# Editing a minibinder against a Corynebacterium putative transcriptional regulator

The target is a putative transcriptional regulator from Corynebacterium, or possibly one domain of it.

Target sequence: MLLVIDPANTKPIYQQIIDQVVIRIAEGSLKTGDHLPVAKDLAAALGINRNTVLQAYRHLRDSGVIELRRSRGAIVLAPQTPNATVPASVEKLIDALTTACNDHAISAETVINELRKRGLT

Starting binder: SLEELVEEARRVIREAFKSGRPITVVIMVDPSGGPPKFFSLKADPSSTEEELLKQLEEQVEKLQQ

Folding the sequences together gives this model.
């Protein structure tokens, strides 16, 4: 798994951690039963406050994405349903959107934010 | 795969230097069921793209031992 933190981003660091864990689970690079580092160790690697990592981990726990283990960090719980596939008609729209966004150098983050503005939850 | 992670890390590092943003990259390898092995790289003005890419390769080699 790759985690990229940009302190100059307008998004708070704890939100950057949350969003990237969720994306990596969706991509399949982070799987059920995989471990995230103990919050202390991740905070040291990132050069940030431990409470920032704990804030992200608690949010993921509360969302049912991870289990928090005092001595072993976080364990991915996400019951990924790879069979939760989109209908073919929706899939074609997503493909077209992805192609257009790549052509115009529009980031996935921008697309997700625009979709949420339009009522996609 | 580790090769896909390394390629993604290279792209992120190159983009950070192109944009001039100081980012921290953490690469985590979970050898299934154990504590993850990981390292961090910081793209900042005190380093060059070439130096950081070389550090990435060195750290990846250490993880494979």
């Amino acid at each position: 798994m790759l985690l990229v933190i940009d302190p100059a981003n307008t998004k708070p660091i704890y939100q950057q951690i949350i969003d990237q864990v969720v994306i990596r689970i969706a991509e399949g690079s982070l799987k059920t039963g995989d471990h995230l580092p103990v919050a202390k160790d991740l905070a040291a690697a990132l050069g940030i406050n431990r409470n920032t990592v704990l804030q992200a981990y608690r949010h993921l726990r509360d969302s049912g994405v991870i289990e928090l283990r005092r001595s072993r960090g976080a364990i991915v719980l996400a019951p990924q349903t790879p069979n939760a596939t989109v209908p073919a008609s929706v899939e074609k729209l997503i493909d077209a959107l992805t192609t257009a966004c790549n052509d115009h150098a529009i980031s996935a983050e921008t697309v997700i934010n625009e979709l949420r503005k339009r009522g996609l939850t | 795969s580790l090769e896909e992670l390394v390629e993604e890390a290279r792209r992120v590092i190159r983009e950070a230097f192109k944009s001039g943003r100081p980012i921290t990259v953490v690469i985590m390898v979970d050898p299934s069921g154990g504590p993850p092995k990981f390292f961090s790289l910081k793209a900042d003005p005190s380093s060059t793209e070439e130096e950081l890419l070389k550090q990435l390769e060195e750290q990846v080699e250490k993880l494979q031992q």

All structures and binding effects here are model predictions, so experiments might show something different.

## 1. A9→M + G33→M

This pair of edits is predicted to weaken binding greatly, and the starting design stays. In the binder, A9 on the first helix only grazes target L2, and G33 in a loop only grazes target H35. With both methionines, the model cannot place the binder reliably. The long side chains may be crowded, or the loop may need glycine's flexibility, but neither edit can be singled out.

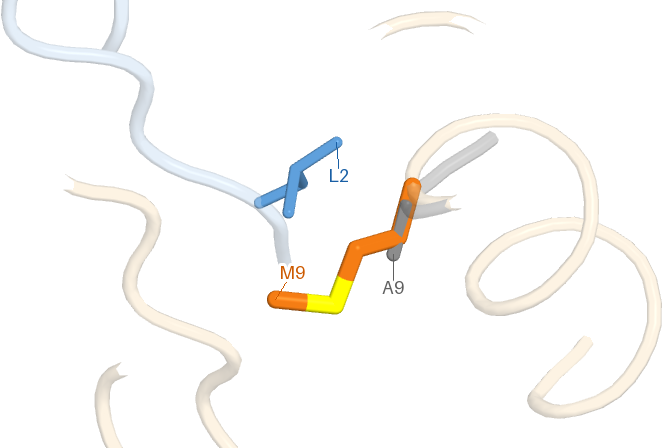
A9→M beside target L2, with the old side chain in gray, the new one in orange and the target in blue. Throughout, dashed lines are the polar contacts of just the one model drawn; the text goes by what most predictions agree on, which may be fewer bonds.

## 2. R21→S + I23→L + V26→R + G34→D

Predicted affinity falls sharply with these edits, and they are dropped. Binder R21 forms a salt bridge with target D6, and I23 rests against target V4 and D6. Binder V26, on the first strand, hydrogen-bonds backbone to backbone with target L3 and touches target L46, while binder G34 skims target H35.

The edited design has no dependable bound structure. Losing the salt bridge and putting a charge beside the target's leucines are both plausible costs, though they cannot be separated.

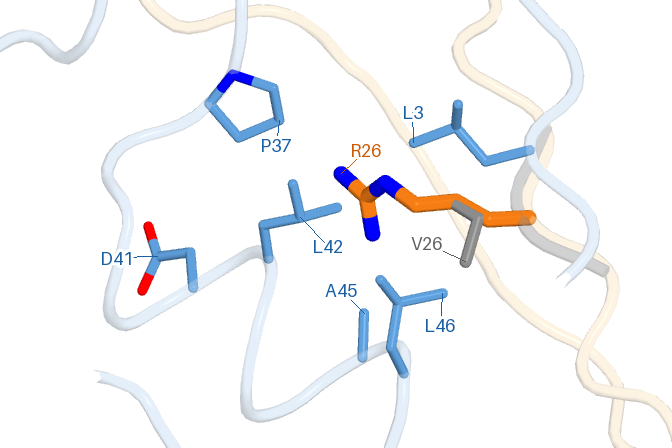
V26→R with target L3, P37, D41, L42, A45 and L46.

## 3. A9→F

On its own, A9→F is predicted to diminish binding, so alanine stays. The ring turns a marginal contact with target L2 into a full one, and binder F38 gains target L42. However, binder L5, a helical turn away, loses target M1. The extra bulk may shift how the helix sits, costing more than the new contacts return.

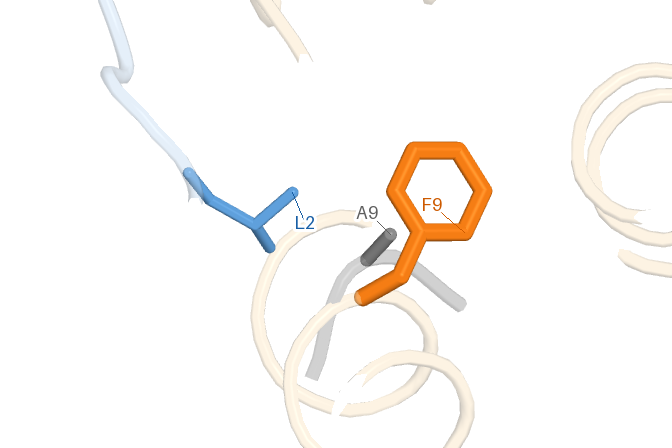
A9→F next to target L2.

## 4. M28→N

Predicted binding is weaker with M28→N, which is not kept. Binder M28, on the first strand, makes a backbone hydrogen bond to target M1 and lies against target M1 and P37. Asparagine preserves all of this and adds a hydrogen bond to the backbone of target H35. Yet binder V25 loses target V4, and binder P36 loses target L36 and P37. A polar amide probably suits these nonpolar surroundings poorly, even with a hydrogen bond partner.

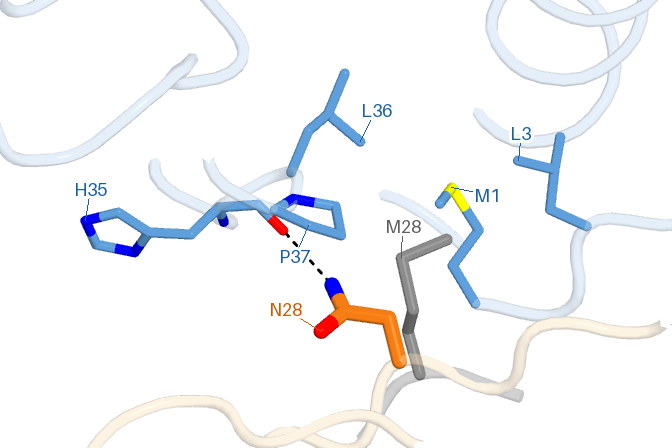
M28→N among target M1, L3, H35, L36 and P37.

## 5. F38→L

F38→L leaves predicted affinity essentially unchanged, and phenylalanine is retained. On the binder's second strand, either side chain covers target P37, D41 and A45. With leucine, binder V26 also reaches target A45 and binder M28 reaches target L3, to no clear benefit. The position seems to need hydrophobic coverage more than an aromatic ring.

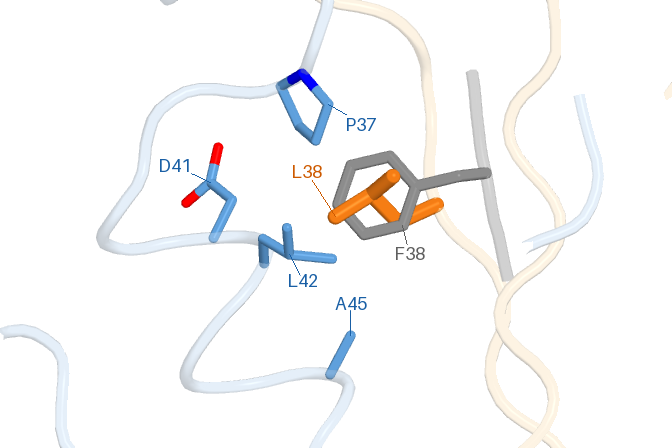
F38→L facing target P37, D41, L42 and A45.

## 6. P36→V + S40→A

Together these edits are predicted to strengthen binding, and this becomes the best design so far. In the binder loop, V36 meets target H35, L36 and P37 just as proline does. On the second strand, A40 stays against target A45 but gives up serine's hydrogen bond to that residue's backbone. Binder M28 trades side-chain contact with target M1 for L3, and binder D30 comes against target H35.

Releasing proline's backbone constraint may let the loop settle, and alanine is a good nonpolar match for A45. Either edit could be responsible.

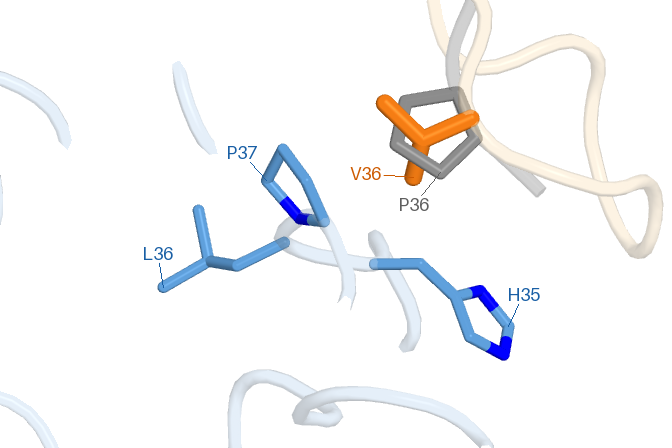
P36→V beside target H35, L36 and P37.

## 7. K18→R

Predicted binding holds level with K18→R, and the edit is set aside. Neither side chain at this position on the binder's first helix makes lasting contact with the target, and the charge stays positive. Binder D30 loses its contact with target H35, without apparent cost.

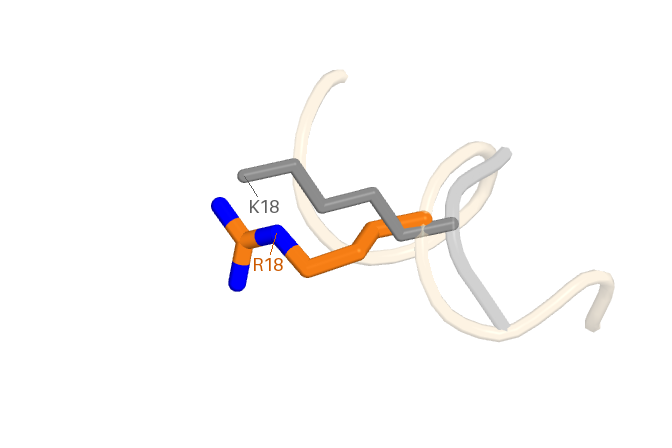
K18→R, with no target residue near enough to draw.

## 8. I27→V + M28→I + K42→H

Predicted affinity rises with this combination, and all three edits carry forward. Binder V27 touches target L2, as isoleucine does. Binder I28 keeps the backbone hydrogen bond to target M1 and contact with P37, while its side chain meets M1 in place of L3. On the second strand, binder H42 only brushes target A45 and L46, much like lysine.

Binder L5 and A9 now both lie against target L2, although binder V36 loses target L36. The smaller V27 may let the helix approach, and isoleucine's branching near the backbone favors a strand, but no edit is isolated.

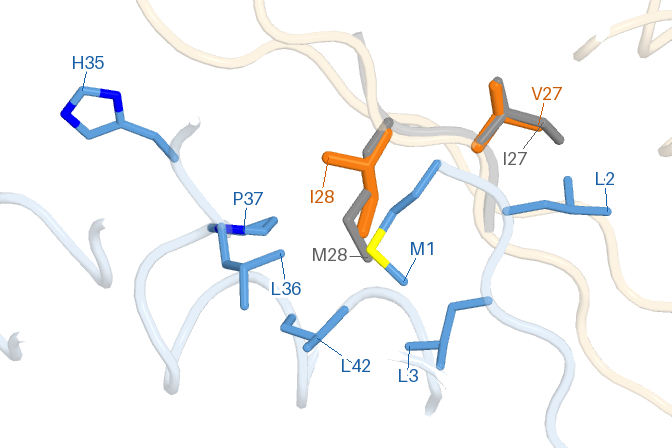
M28→I and I27→V with target M1, L2, L3, H35, L36, P37 and L42.

## 9. D30→N

D30→N is predicted to boost binding and joins the best design so far. In the binder loop, D30 sits close to target D34, setting negative charge against negative charge. Asparagine has nearly the same shape but is neutral. It still touches target D34 and H35 and hydrogen-bonds to the H35 backbone, though aspartate's additional hydrogen bond to H35 disappears. Relief of the repulsion most likely outweighs that loss.

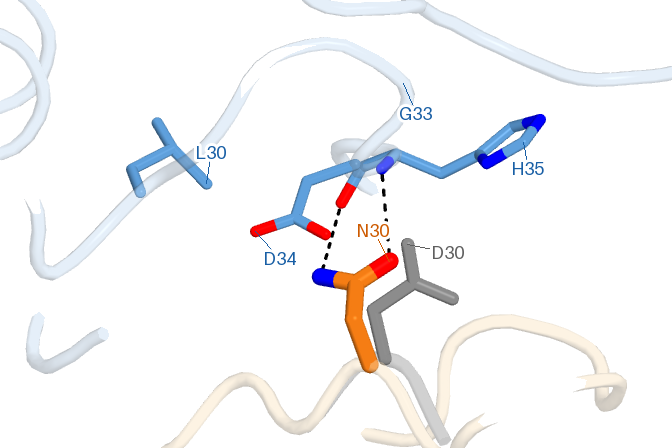
D30→N near target L30, G33, D34 and H35.

## 10. L5→T

With L5→T, predicted affinity stays about the same, and the edit is not adopted here. On the binder's first helix, threonine reaches target M1 and L2 as leucine does, while binder V27 loses target L2. A smaller, partly polar side chain appears sufficient.

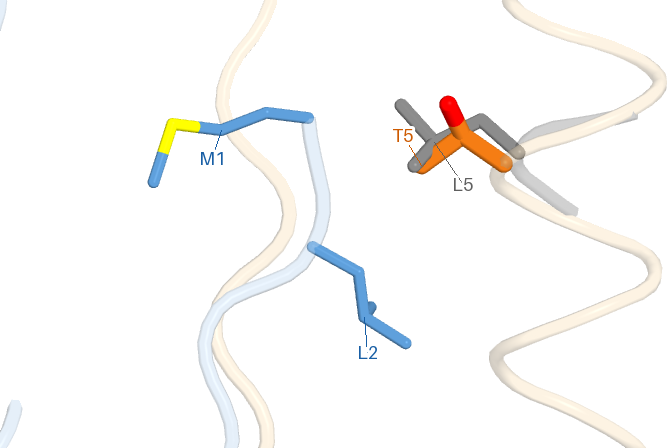
L5→T by target M1 and L2, with the old binder overlaid on the new pose.

## 11. L5→T + D44→T + E58→L

These edits make no appreciable difference to predicted binding, so the design from step 9 stands. Binder T5 again meets target M1 and L2, and binder V27 again loses L2. Binder positions 44, in a loop, and 58, on the second helix, stay clear of the target before and after. That distance probably explains why removing their negative charges does so little.

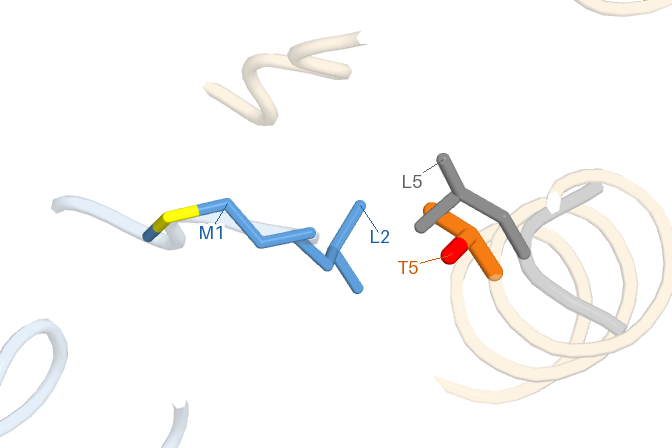
L5→T alongside target M1 and L2.

## 12. L5→I

Predicted affinity is steady with L5→I, and leucine remains. Isoleucine keeps the contacts with target M1 and L2, and binder V27 loses target L2, just as with threonine. A fully hydrophobic side chain of leucine's size shows no advantage over threonine here.

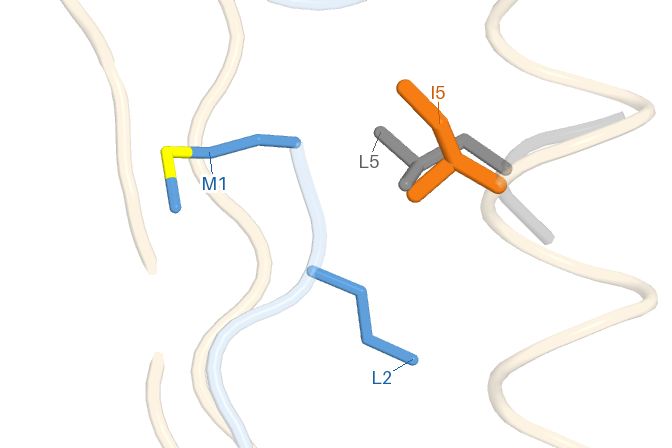
L5→I against target M1 and L2.

## 13. V12→S + I28→L

Predicted affinity decreases with this pair, and both edits are discarded. Binder V12, on the first helix, covers target L2 and V4, which serine hardly reaches. Binder L28 reproduces isoleucine's backbone hydrogen bond to target M1 and its contacts with M1 and P37. Elsewhere, binder V25 gains target V4 and binder V36 gains target P37, while binder V26 loses target L42.

The lost nonpolar cover at position 12 is the likelier cause, although leucine's lower preference for strands could contribute.

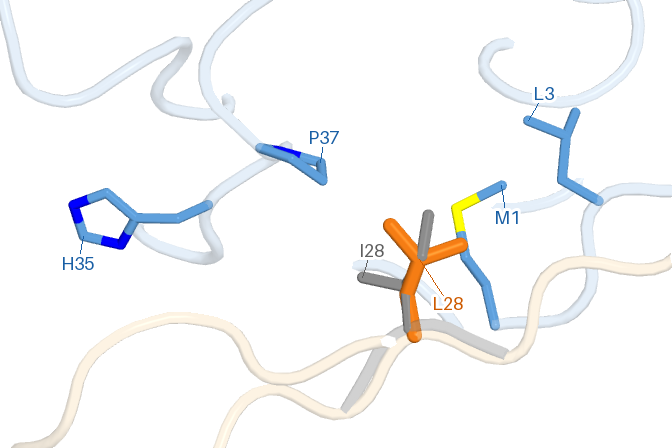
I28→L with target M1, L3, H35 and P37.

## 14. L5→V + F38→W

This pair is predicted to leave binding about where it is, and neither edit is kept. Binder V5 maintains contact with target M1 and L2, with binder V27 once more losing L2. Binder W38 covers target P37, D41 and A45, as phenylalanine does, so the larger ring finds no new partner.

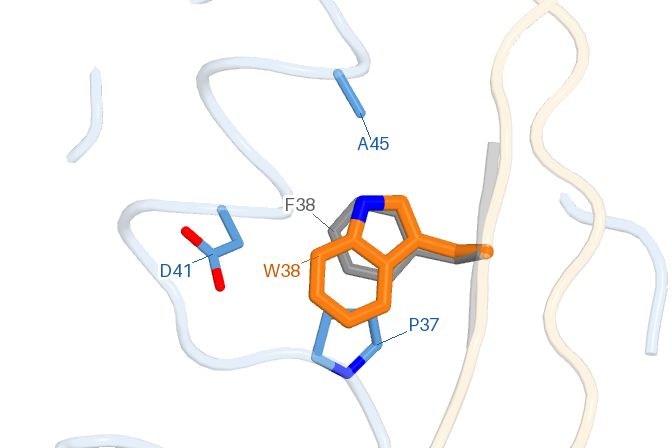
F38→W over target P37, D41 and A45.

## 15. F38→W

Alone, F38→W also has little effect on predicted affinity, and phenylalanine stays. This time tryptophan touches target P37 and D41 but not A45, and binder H42 loses a hydrogen bond to the backbone of target A45. Taken with the leucine result, this suggests that the site accepts hydrophobic side chains of quite different sizes.

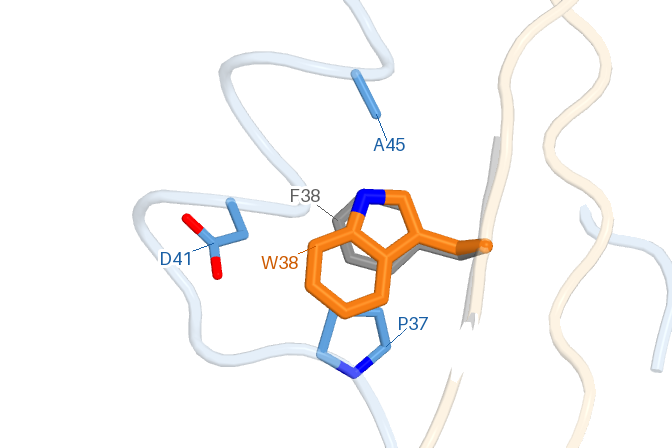
F38→W next to target P37, D41 and A45.

## 16. L5→T + F17→V + P22→A + V26→A

Predicted binding is stronger with this set, which becomes the best design so far. Binder T5 keeps target M1 and L2. Binder position 17, on the first helix, stays away from the target, and loop position 22 only skirts target D6 and P7 as either proline or alanine. Binder A26 retains the backbone hydrogen bond to target L3 but gives up valine's contacts with target L42 and L46. Binder H42 now rests on target L46, and binder V27 loses target L2.

Since L5→T is neutral alone, the gain probably involves the other edits. A smaller residue 26 might let the second strand settle closer, but the contacts offer no firm explanation.

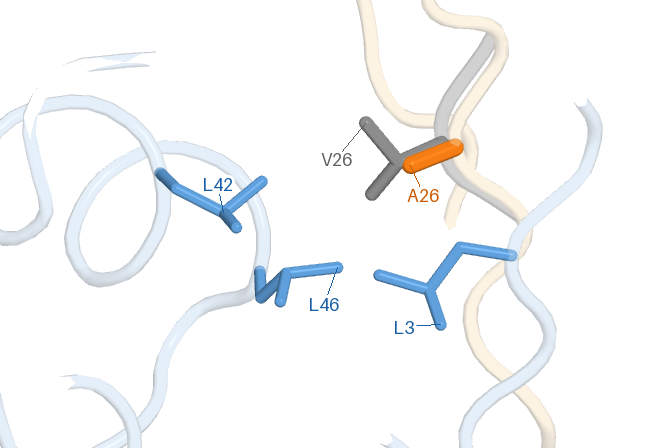
V26→A facing target L3, L42 and L46.

## 17. T5→H + E8→P + A9→R + V12→T

These edits are predicted to diminish binding severely, and none is kept. All lie on the binder's first helix. H5 loses threonine's contacts with target M1 and L2, and P8 loses glutamate's contact with L2 and its salt bridge to target R24. Binder R9 still touches target L2, while T12 touches L2 in place of V4. The binder's first strand gains contacts with target L2, V4 and L46, and binder H42 loses L46.

Proline tends to break helices, and arginine brings bulk and charge to a nonpolar patch. Either could compound the loss of the salt bridge, but the individual costs are unknown.

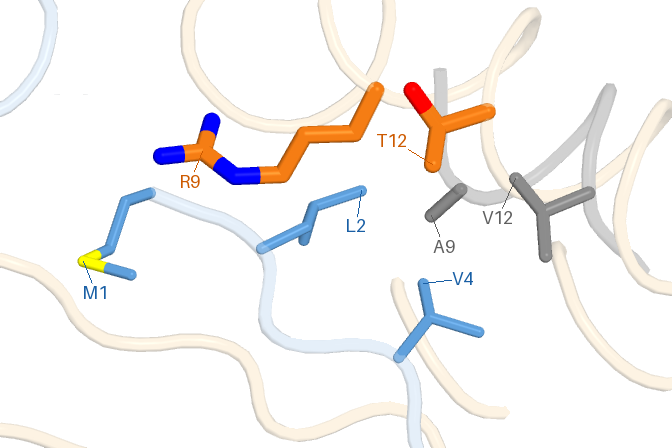
V12→T and A9→R with target M1, L2 and V4.

## 18. K37→R

K37→R produces no meaningful shift in predicted binding and is left out. Although it neighbors F38 on the binder's second strand, neither lysine nor arginine here engages the target consistently. Adjacent strand residues point in opposite directions, which fits this indifference.

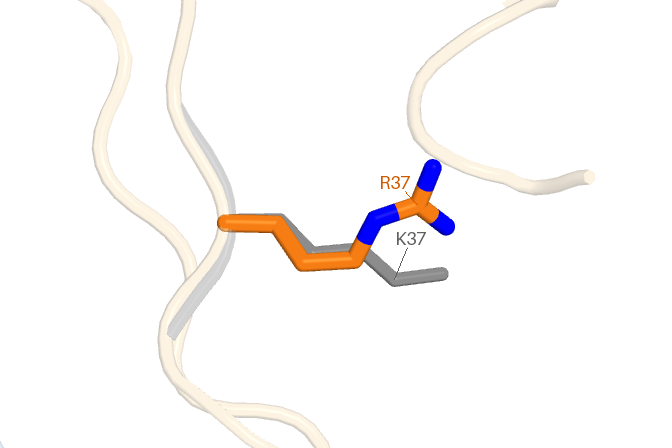
K37→R, with no target residue close enough to show.

## 19. P31→F + P35→E + T48→D

Predicted affinity neither rises nor falls appreciably with these edits, and they are not adopted. All three binder positions are in loops and make no persistent contact with the target, before or after. The added ring and negative charges apparently find nothing to act on.

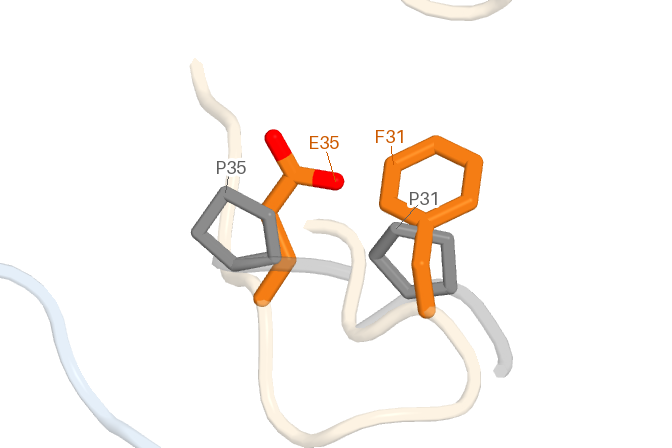
P31→F and P35→E, with no target residue within drawing range.

## The best design and what the target favors

The best design overall comes from step 16, and its predicted binding is much stronger than that of the starting design. Its interface is modelled with confidence. It carries L5→T + F17→V + P22→A + V26→A + I27→V + M28→I + D30→N + P36→V + S40→A + K42→H.

Final binder: SLEETVEEARRVIREAVKSGRAITVAVIVNPSGGPVKFFALHADPSSTEEELLKQLEEQVEKLQQ

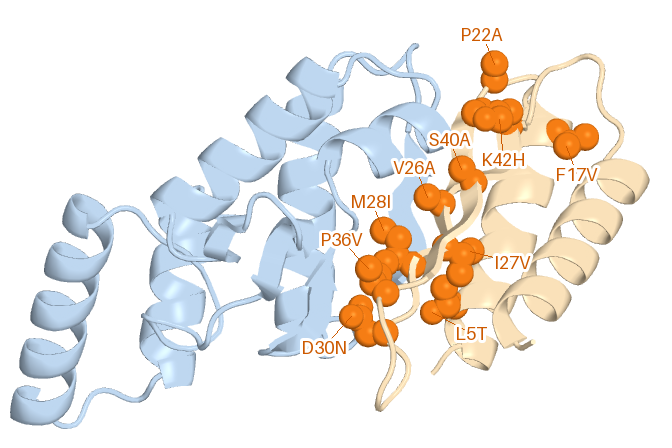
The whole final complex, with the target in pale blue, the binder in pale orange and side chains that differ from the start as orange spheres.

The predictions favor a binder strand that pairs with the target's N-terminal strand, with binder T24, A26 and I28 hydrogen-bonding through the backbone to target I5, L3 and M1. Position 28 suits a hydrophobic side chain, and alanine is enough at 26. Binder I23 and V25, along with the first helix, cover target L2 and V4. On that helix, the predictions favor a small residue at 9 and probably a nonpolar one at 12, while 5 accepts leucine, isoleucine, valine or threonine. Salt bridges from binder E8 to target R24 and from binder R21 to target D6 seem worth keeping, though neither is tested alone.

Beside target D34 and H35, binder position 30 is favored as a neutral hydrogen-bonding residue. Binder V36, a hydrophobic residue at 38, A40 and H42 cover the target surface from H35 to L46, and position 38 tolerates leucine, phenylalanine or tryptophan.

The predictions argue against a negative charge at binder position 30, a polar amide at 28 and bulk at 9. Less certainly, they disfavor proline in the first helix, arginine at 26, polar residues at 12 and replacing the loop glycines at 33 and 34.